# Tuning a nanobody against an Mth938-like protein

The target is an Mth938-like domain-containing protein from Methylophaga.

Target sequence: MKLSEEAVFEFNQIHSYDEQSVTVRQKNTQILKSYDLGFVLTPNQIIENIDVTNIQNLSADTLSALKALAPEVIIFATEAGLSFPLINMAKYFNEQGIGTEFMTLSSACHTYNLLLAEERSVVLLISP

Starting nanobody, numbered sequentially like the target: QVQLVESGGGLVQAGGSLRLSCAASGSIFIIFHMGWYRQAPGKQRELVATIWGDGSTNYADSVKGRFTISRDNAKNTVYLQMNSLKPEDTAVYYCRHRARLGSEFGIYWGQGTQVTVSS

Predicted structure:
């Protein structure tokens, strides 16, 4: 099995981050732009108009929007500890074949870029 | 076992059109993204177009504006509409899926379909 080294190579890539923002190298333009925490990042989209402020109680509309992205895995960048709401949300996605991971912003940004390099279909949810 | 079957290739005059199809058969699987690649004799396989689960598409610069990738989710089928064909488009076209079968993630390739564009 061979992967072309010239396959799709212009994705939304994380350039840097701090405690208040994430800087993305944008897919089409390659322009660096900083985004305040509280958004969803995929290799192909940046979704700012989405309520991710409380991951322990995401709305049905938000859950449906995440599902519609059809990811292999959703990474939740959060400082929230393990809880029944998070476990139940994970089960909701896992039962539909969607992986879930919960980690700090630092780990999430590194993991996102690693999965991006493997051409994985990843959704990164960044909670404020 | 997953098999990808391409169809719709053939001989066409420059300026013409073809529509390629790639159907997945075999066991149930989850498809994350689909794509078309092509390989001309003596050259490396190159990306033509991809379509992702969220509907996003990507195209090689050489085909932008002429080719359109689409999918029929109900049939697990991806299509490549090729318009304004050029002799340079002559190649074997392969479909590729990144997919999950049970607990295994994988990349699956079809056998290829020949597209020949005469001048």
């Amino acid at each position: 099995m061979k992967l072309s080294e010239e396959a799709v190579f212009e994705f939304n890539q994380i350039h840097s981050y701090d405690e208040q923002s994430v800087t993305v190298r944008q897919k089409n333009t390659q322009i660096l732009k900083s985004y305040d925490l509280g958004f969803v990042l995929t290799p192909n989209q940046i979704i700012e108009n989405i309520d991710v402020t409380n991951i322990q109680n995401l709305s049905a509309d938000t859950l449906s929007a995440l599902k519609a992205l059809a990811p292999e895995v959703i990474i939740f960048a959060t400082e929230a500890g393990l809880s029944f709401p998070l476990i139940n949300m994970a089960k909701y996605f896992n039962e539909q074949g969607i992986g879930t991971e919960f980690m700090t912003l630092s780990s999430a940004c590194h993991t996102y870029n690693l999965l991006l390099a493997e051409e994985r279909s990843v959704v990164l949810l960044i909670s404020p | 076992q997953v098999q990808l079957v391409e169809s719709g290739g053939g001989l066409v005059q420059a300026g013409g059109s073809l529509r390629l199809s790639c159907a997945a058969s075999g066991s149930i699987f989850i498809i994350f993204h689909m794509g078309w690649y092509r390989q001309a004799p003596g050259k490396q396989r190159e990306l033509v177009a991809t379509i992702w689960g969220d509907g996003s598409t990507n195209y090689a610069d050489s085909v932008k504006g002429r080719f359109t990738i689409s999918r029929d989710n109900a049939k697990n089928t991806v299509y490549l509409q090729m318009n304004s064909l050029k002799p340079e488009d002559t190649a074997v076209y392969y479909c590729r899926h990144r997919a999950r079968l049970g607990s295994e993630f994988g990349i699956y390739w079809g056998q290829g379909t020949q597209v020949t564009v005469s001048s």

All structures and binding outcomes here are computational predictions, and none has been measured.

## CDR1 and the neighboring loops

The first variant pairs F32Y in the nanobody's CDR1 with N58Y in CDR2, and is predicted to diminish binding. Originally, Phe32 rests against the target's Pro71, Glu72 and Ser121, while Asn58 hydrogen-bonds to its Lys27 and Asn44. The variant cannot be placed reliably on the target, so its contacts offer no explanation. The starting design remains the parent sequence.

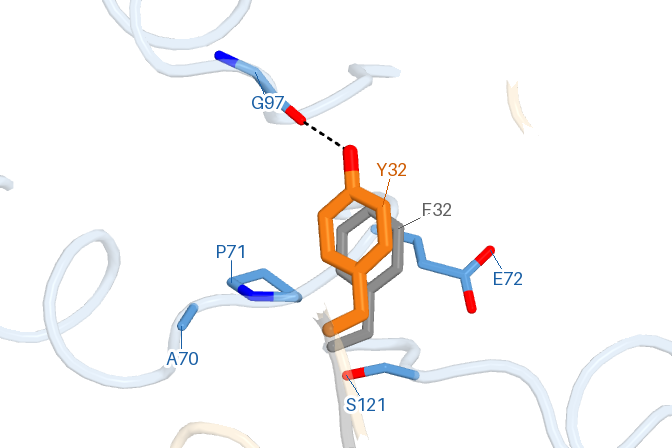
F32Y near the target's Pro71, Glu72 and Ser121, with the old side chain gray, the new one orange and target residues blue. These views use one predicted model apiece and draw its polar contacts as dashes; only those that persist from model to model count as bonds in the text.

Together, H33I in CDR1 and L101V in CDR3 are predicted to boost binding greatly. His33 hydrogen-bonds to the backbone of the target's Glu119, whereas Ile33 lies against Ser121. The nanobody's Phe29 also gains contact with the target's Gln96. Neither leucine nor valine at 101 makes a lasting contact, so a better nonpolar fit at 33 is a plausible cause, though untested alone. Both mutations enter the parent sequence.

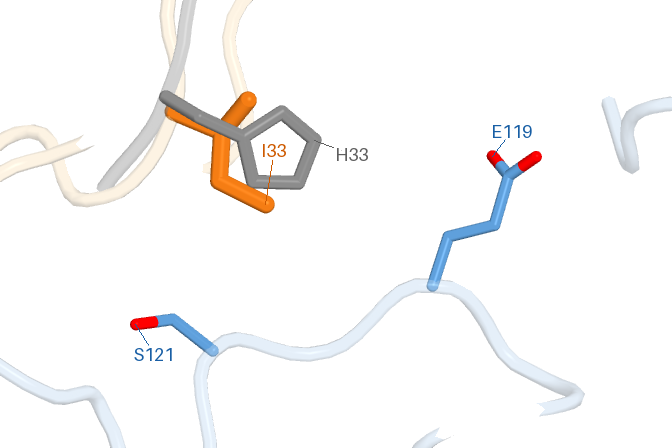
H33I beside the target's Glu119 and Ser121.

I30R, in CDR1, leaves predicted binding essentially unchanged. Ile30 only grazes the target's Gln96 and Gly97, and arginine reaches the Gln96 backbone to form a hydrogen bond. That bond may merely repay the cost of immobilizing a long, well-hydrated side chain. The parent sequence keeps Ile30.

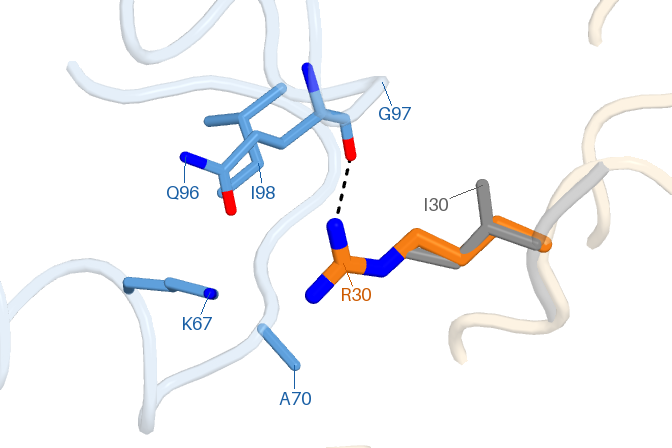
I30R with the target's Gln96 and Gly97.

Combining I30L with N58I is predicted to diminish binding sharply. Leu30 remains peripheral, brushing the target's Pro71 and Gln96 through Ile98. Ile58 touches the target's Phe11 but cannot make asparagine's hydrogen bonds to Lys27 and Asn44. Those lost bonds are the likelier cause, although the mutations are not separated. Neither is kept.

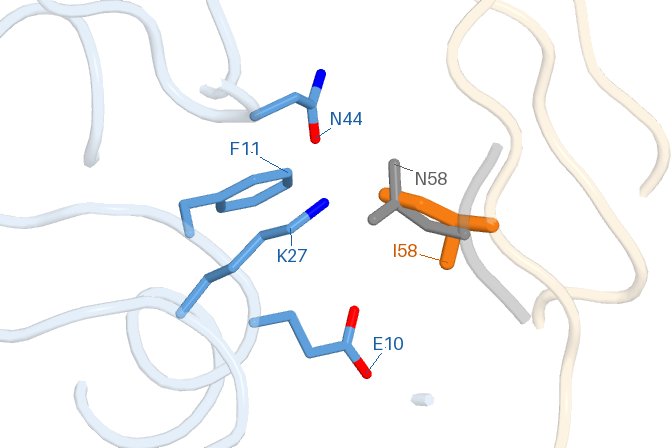
N58I among the target's Glu10, Phe11, Lys27 and Asn44.

## Around the target's residues 68 to 72

In CDR3, R98A is predicted to diminish binding. Arg98 forms a salt bridge with the target's Glu72, hydrogen-bonds to the Glu118 backbone and leans against Arg120. Alanine holds none of these contacts. They apparently outweigh any repulsion between the two arginines, and Arg98 stays.

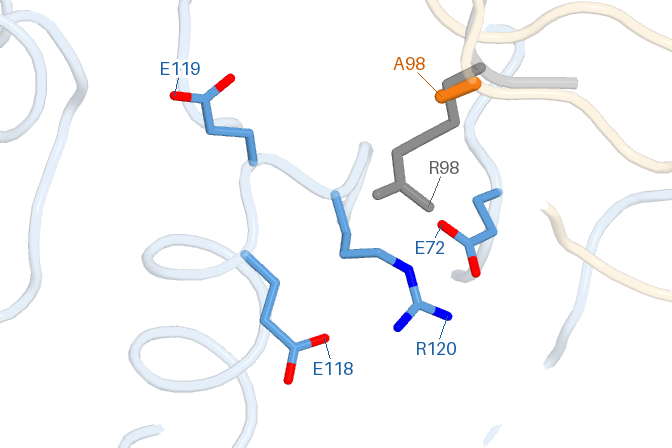
R98A with the target's Glu72, Glu118 and Arg120.

A steep drop in predicted binding follows G53K in CDR2. Gly53 skims the target's Ala68, Leu69 and Ala70, while lysine presses against Ala70 and finds no partner for its charge. The spot probably has too little room for a long side chain, and the parent sequence is unchanged.

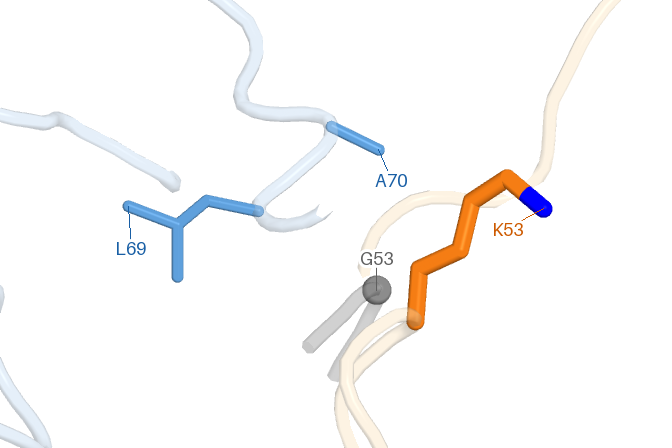
G53K next to the target's Leu69 and Ala70.

F32Y returns alongside G53A, and the pair is predicted to boost binding. Tyr32 preserves the ring's contacts with the target's Pro71 and Glu72 and adds a hydrogen bond to the Gly97 backbone. Ala53 stays in light contact with Ala68 through Ala70, and the backbone of the nanobody's Thr57 gains a hydrogen bond to the target's Lys27.

Both mutations are carried forward, and either could contribute. The result also casts suspicion on N58Y in the first variant, though the parent sequence has changed since then.

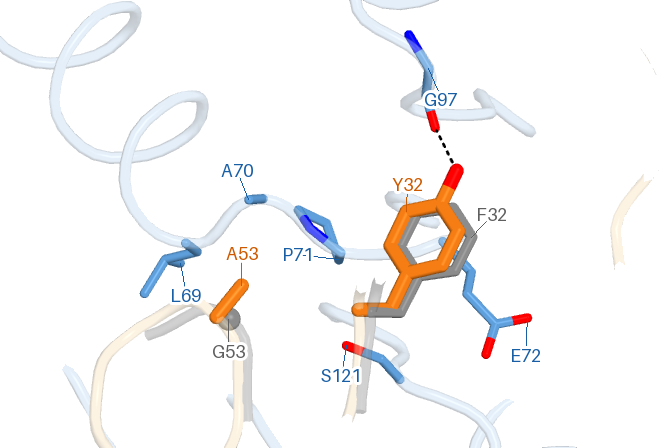
F32Y and G53A with the target's Leu69, Ala70, Pro71, Glu72 and Gly97.

Introducing F29W in CDR1 with D54F in CDR2 is predicted to diminish binding severely. In the parent sequence, Phe29 covers the target's Gln96 and Gly97, and Asp54 hydrogen-bonds to its Gln45 while touching Leu69. Both replacements are bulkier, and phenylalanine cannot supply that bond. With no dependable model of this complex, the cause remains uncertain, and both are discarded.

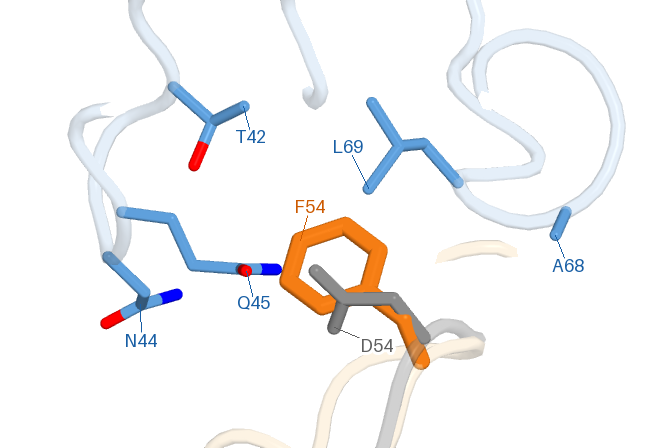
D54F near the target's Gln45, Ala68 and Leu69.

On its own, A53V is predicted to diminish binding substantially. Like lysine, valine turns a glancing contact into a firmer one with the target's Ala70. The nanobody's Arg96 gains a salt bridge to the target's Glu119, evidently without compensating. Since even a modest, uncharged branch fares poorly here, crowding is the simplest explanation. Ala53 is retained.

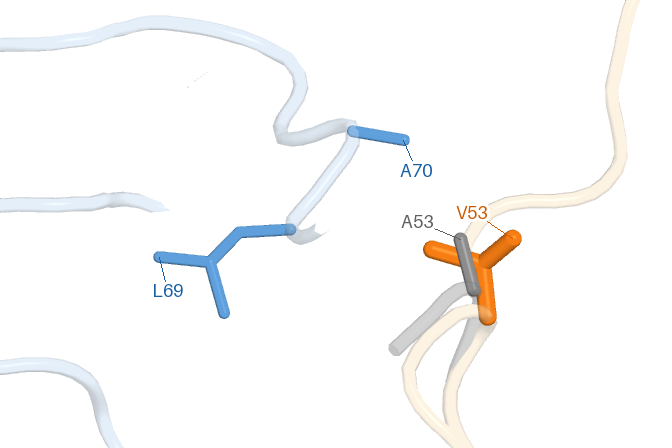
A53V beside the target's Leu69 and Ala70.

## Along CDR3

F105V is predicted to boost binding. Both phenylalanine and valine sit against the target's Glu72, so the contacts do not explain the gain. A compact side chain may simply be easier to accommodate beside that glutamate. Val105 joins the parent sequence.

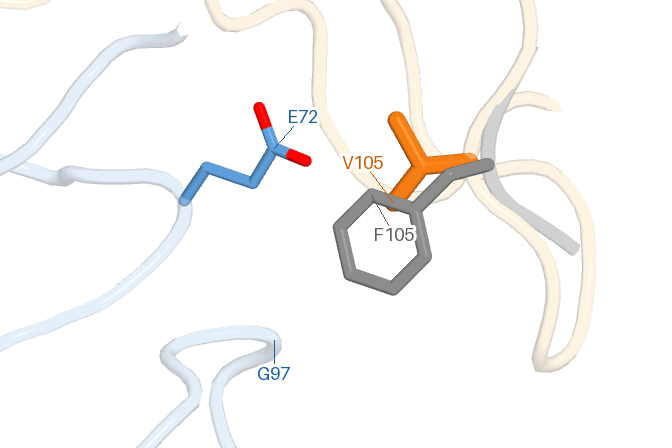
F105V with the target's Glu72 and Gly97.

Predicted binding holds about level with S103N. Neither serine nor asparagine engages the target consistently, which fits a position indifferent to this exchange of small polar groups. Ser103 stays in place.

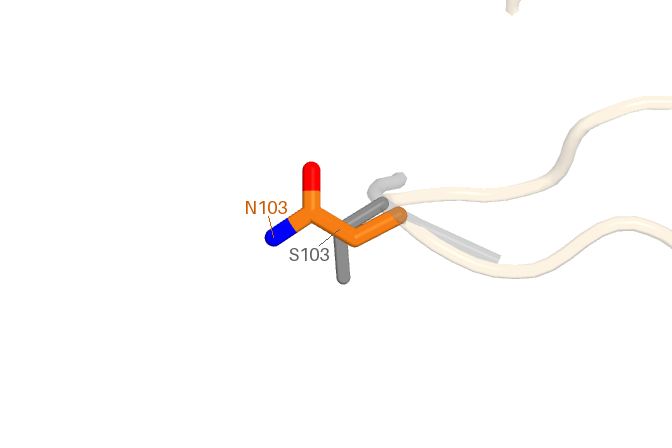
S103N, with no target residue close enough to be drawn.

With I107D, the prediction is a boost in binding. Neither residue at 107 has a stable target contact, but the interface shifts elsewhere. The nanobody's Ile33 now meets the target's Arg120, and framework Tyr37 settles against Glu119 and hydrogen-bonds to it. Meanwhile, the nanobody's Asn58 loses its bond to the target's Lys27. The benefit seems indirect, perhaps through the conformation of CDR3, and Asp107 is adopted.

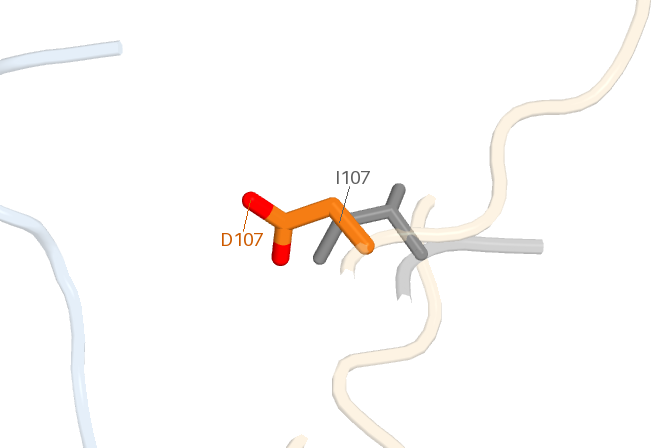
I107D, which has no target residue near enough to show.

## Across the binding face

The CDR2 mutations T50S and D54L are together predicted to diminish binding markedly. Threonine and serine at 50 both have only marginal contact with the target's Phe11. Leu54 nestles against the target's Ala68 and Leu69 but gives up aspartate's hydrogen bond to Gln45. This suggests that nonpolar contact is a poor substitute for that bond, though T50S may contribute. The parent sequence stands.

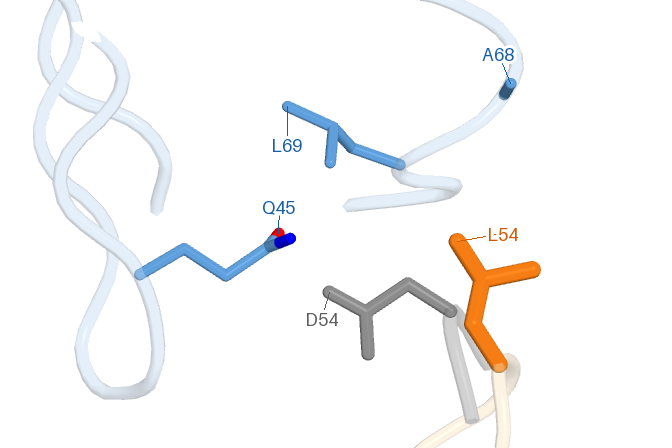
D54L with the target's Gln45, Ala68 and Leu69.

A variant carrying I30S and Y32I is predicted to diminish binding by a wide margin. Ser30 loses a faint contact with the target's Ala70. Ile32 still touches the target's Glu72, but lacks tyrosine's contact with Pro71 and its bond to Gly97.

Nearby, the nanobody's Phe29 pulls away from the target's Gln96 and Gly97, and Ile33 from its Arg120. New hydrogen bonds from the nanobody's Arg98 and Arg100 to the target backbone do not make up the difference. The missing ring may unsettle CDR1, although this pair cannot establish that. Neither mutation is kept.

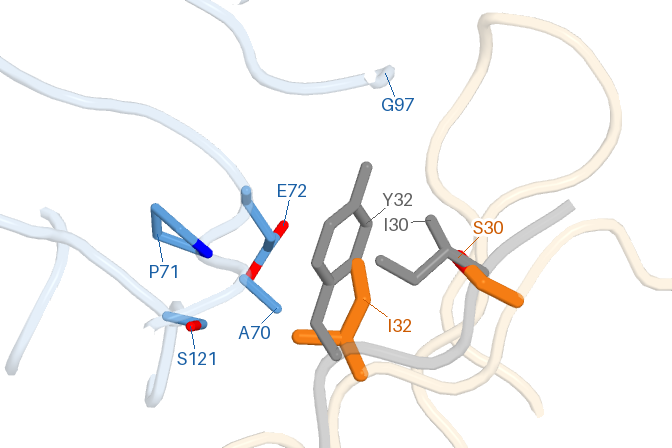
Y32I and I30S near the target's Ala70, Pro71, Glu72 and Gly97.

Pairing F29L with V105R brings a large predicted loss of binding. Leu29 only brushes the target's Gly97, where phenylalanine covers both it and Gln96. Arg105 maintains contact with the target's Glu72 and adds hydrogen bonds to the backbones of Glu72 and Gly97. In the framework, Lys64 loses its salt bridge to the target's Glu10, while Asp61 moves away from that like charge. Reduced coverage at 29 or renewed bulk at 105 could be responsible, and both mutations are dropped.

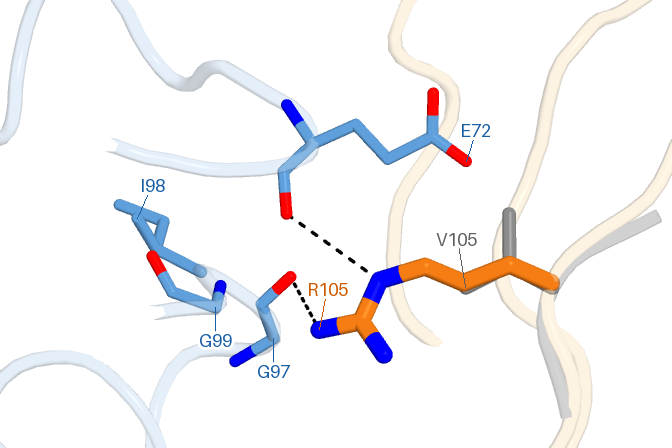
V105R beside the target's Glu72 and Gly97.

N58K alone is predicted to diminish binding strongly. By now, Asn58 hydrogen-bonds to the target's Asn44 and the Glu10 backbone, and touches Phe11. Lysine keeps the Phe11 contact and forms a salt bridge with Glu10, but loses those hydrogen bonds. The nanobody's Tyr37, Leu47 and Trp52 also lose close contact with the target's Glu119, Phe11 and Pro43, respectively. A short amide seems to seat this region better, consistent with the earlier tyrosine and isoleucine variants. Asn58 remains.

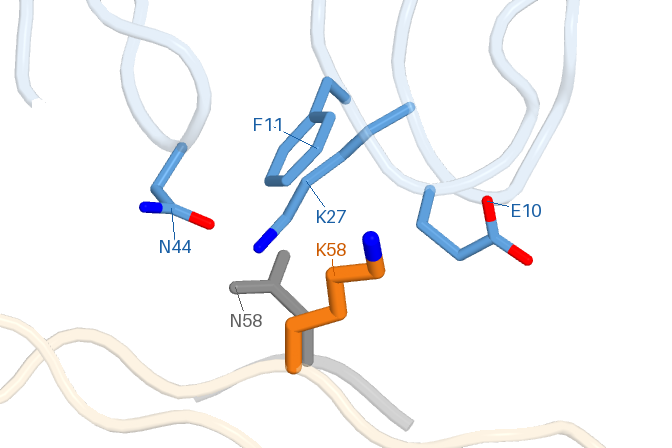
N58K among the target's Glu10, Phe11, Lys27 and Asn44.

Y32R is predicted to diminish binding. Arginine retains tyrosine's contacts with the target's Pro71, Glu72 and Gly97, and adds hydrogen bonds to the Ala70 and Pro71 backbones. Yet the nanobody's Phe29 again leaves the target's Gln96 and Gly97, and Ile33 leaves its Arg120. The same losses accompany Y32I, suggesting that the ring helps position its neighbors. Tyr32 is retained.

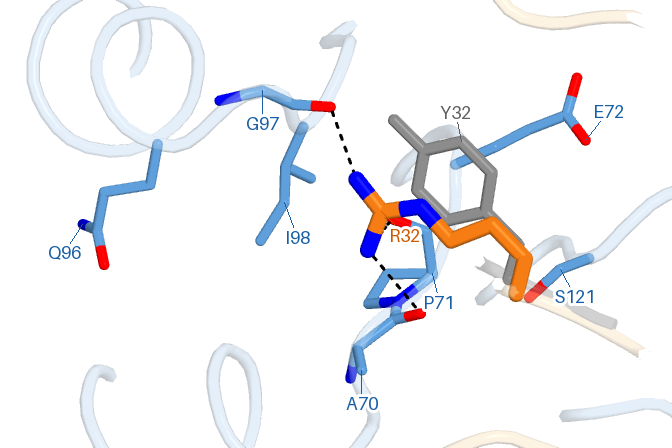
Y32R with the target's Ala70, Pro71, Glu72 and Gly97.

## The whole interface

The best design carries F32Y, H33I, G53A, L101V, F105V and I107D. Its interface is modelled with confidence, and it is predicted to bind far better than the starting nanobody.

Best design: QVQLVESGGGLVQAGGSLRLSCAASGSIFIIYIMGWYRQAPGKQRELVATIWADGSTNYADSVKGRFTISRDNAKNTVYLQMNSLKPEDTAVYYCRHRARVGSEVGDYWGQGTQVTVSS

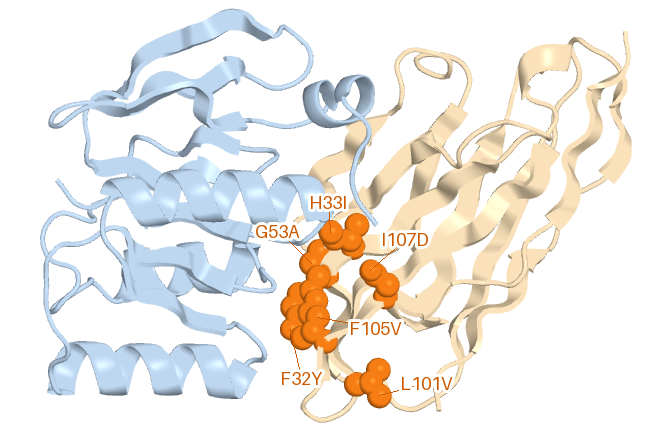
The final complex, with the target pale blue, the nanobody pale orange and side chains that differ from the start as orange spheres.

In CDR1, the predictions favor tyrosine at 32, spanning the target's Pro71, Glu72 and Gly97. Phe29 over the target's Gln96 and Gly97 and Ile33 against its Arg120 and Ser121 are also favored, although neither is tested alone.

In CDR2, they favor glycine or alanine at 53, and short hydrogen-bonding side chains at 54 and 58: aspartate for the target's Gln45 and asparagine for its Asn44 and Glu10. The unmutated Trp52 supplies a broad ring against the target's Phe11, Pro43 and Ser121.

In CDR3, they favor arginine at 98 and compact valine at 105 beside the target's Glu72, plus aspartate at 107, away from direct contact. The nanobody's Arg96 and Tyr37 complete this region by engaging the target's Glu119.

The predictions argue against bulk at 53, removing the ring at 32 and replacing the polar groups at 54, 58 or 98. On this target, they favor a new hydrogen bond or salt bridge only when the surrounding fit survives it.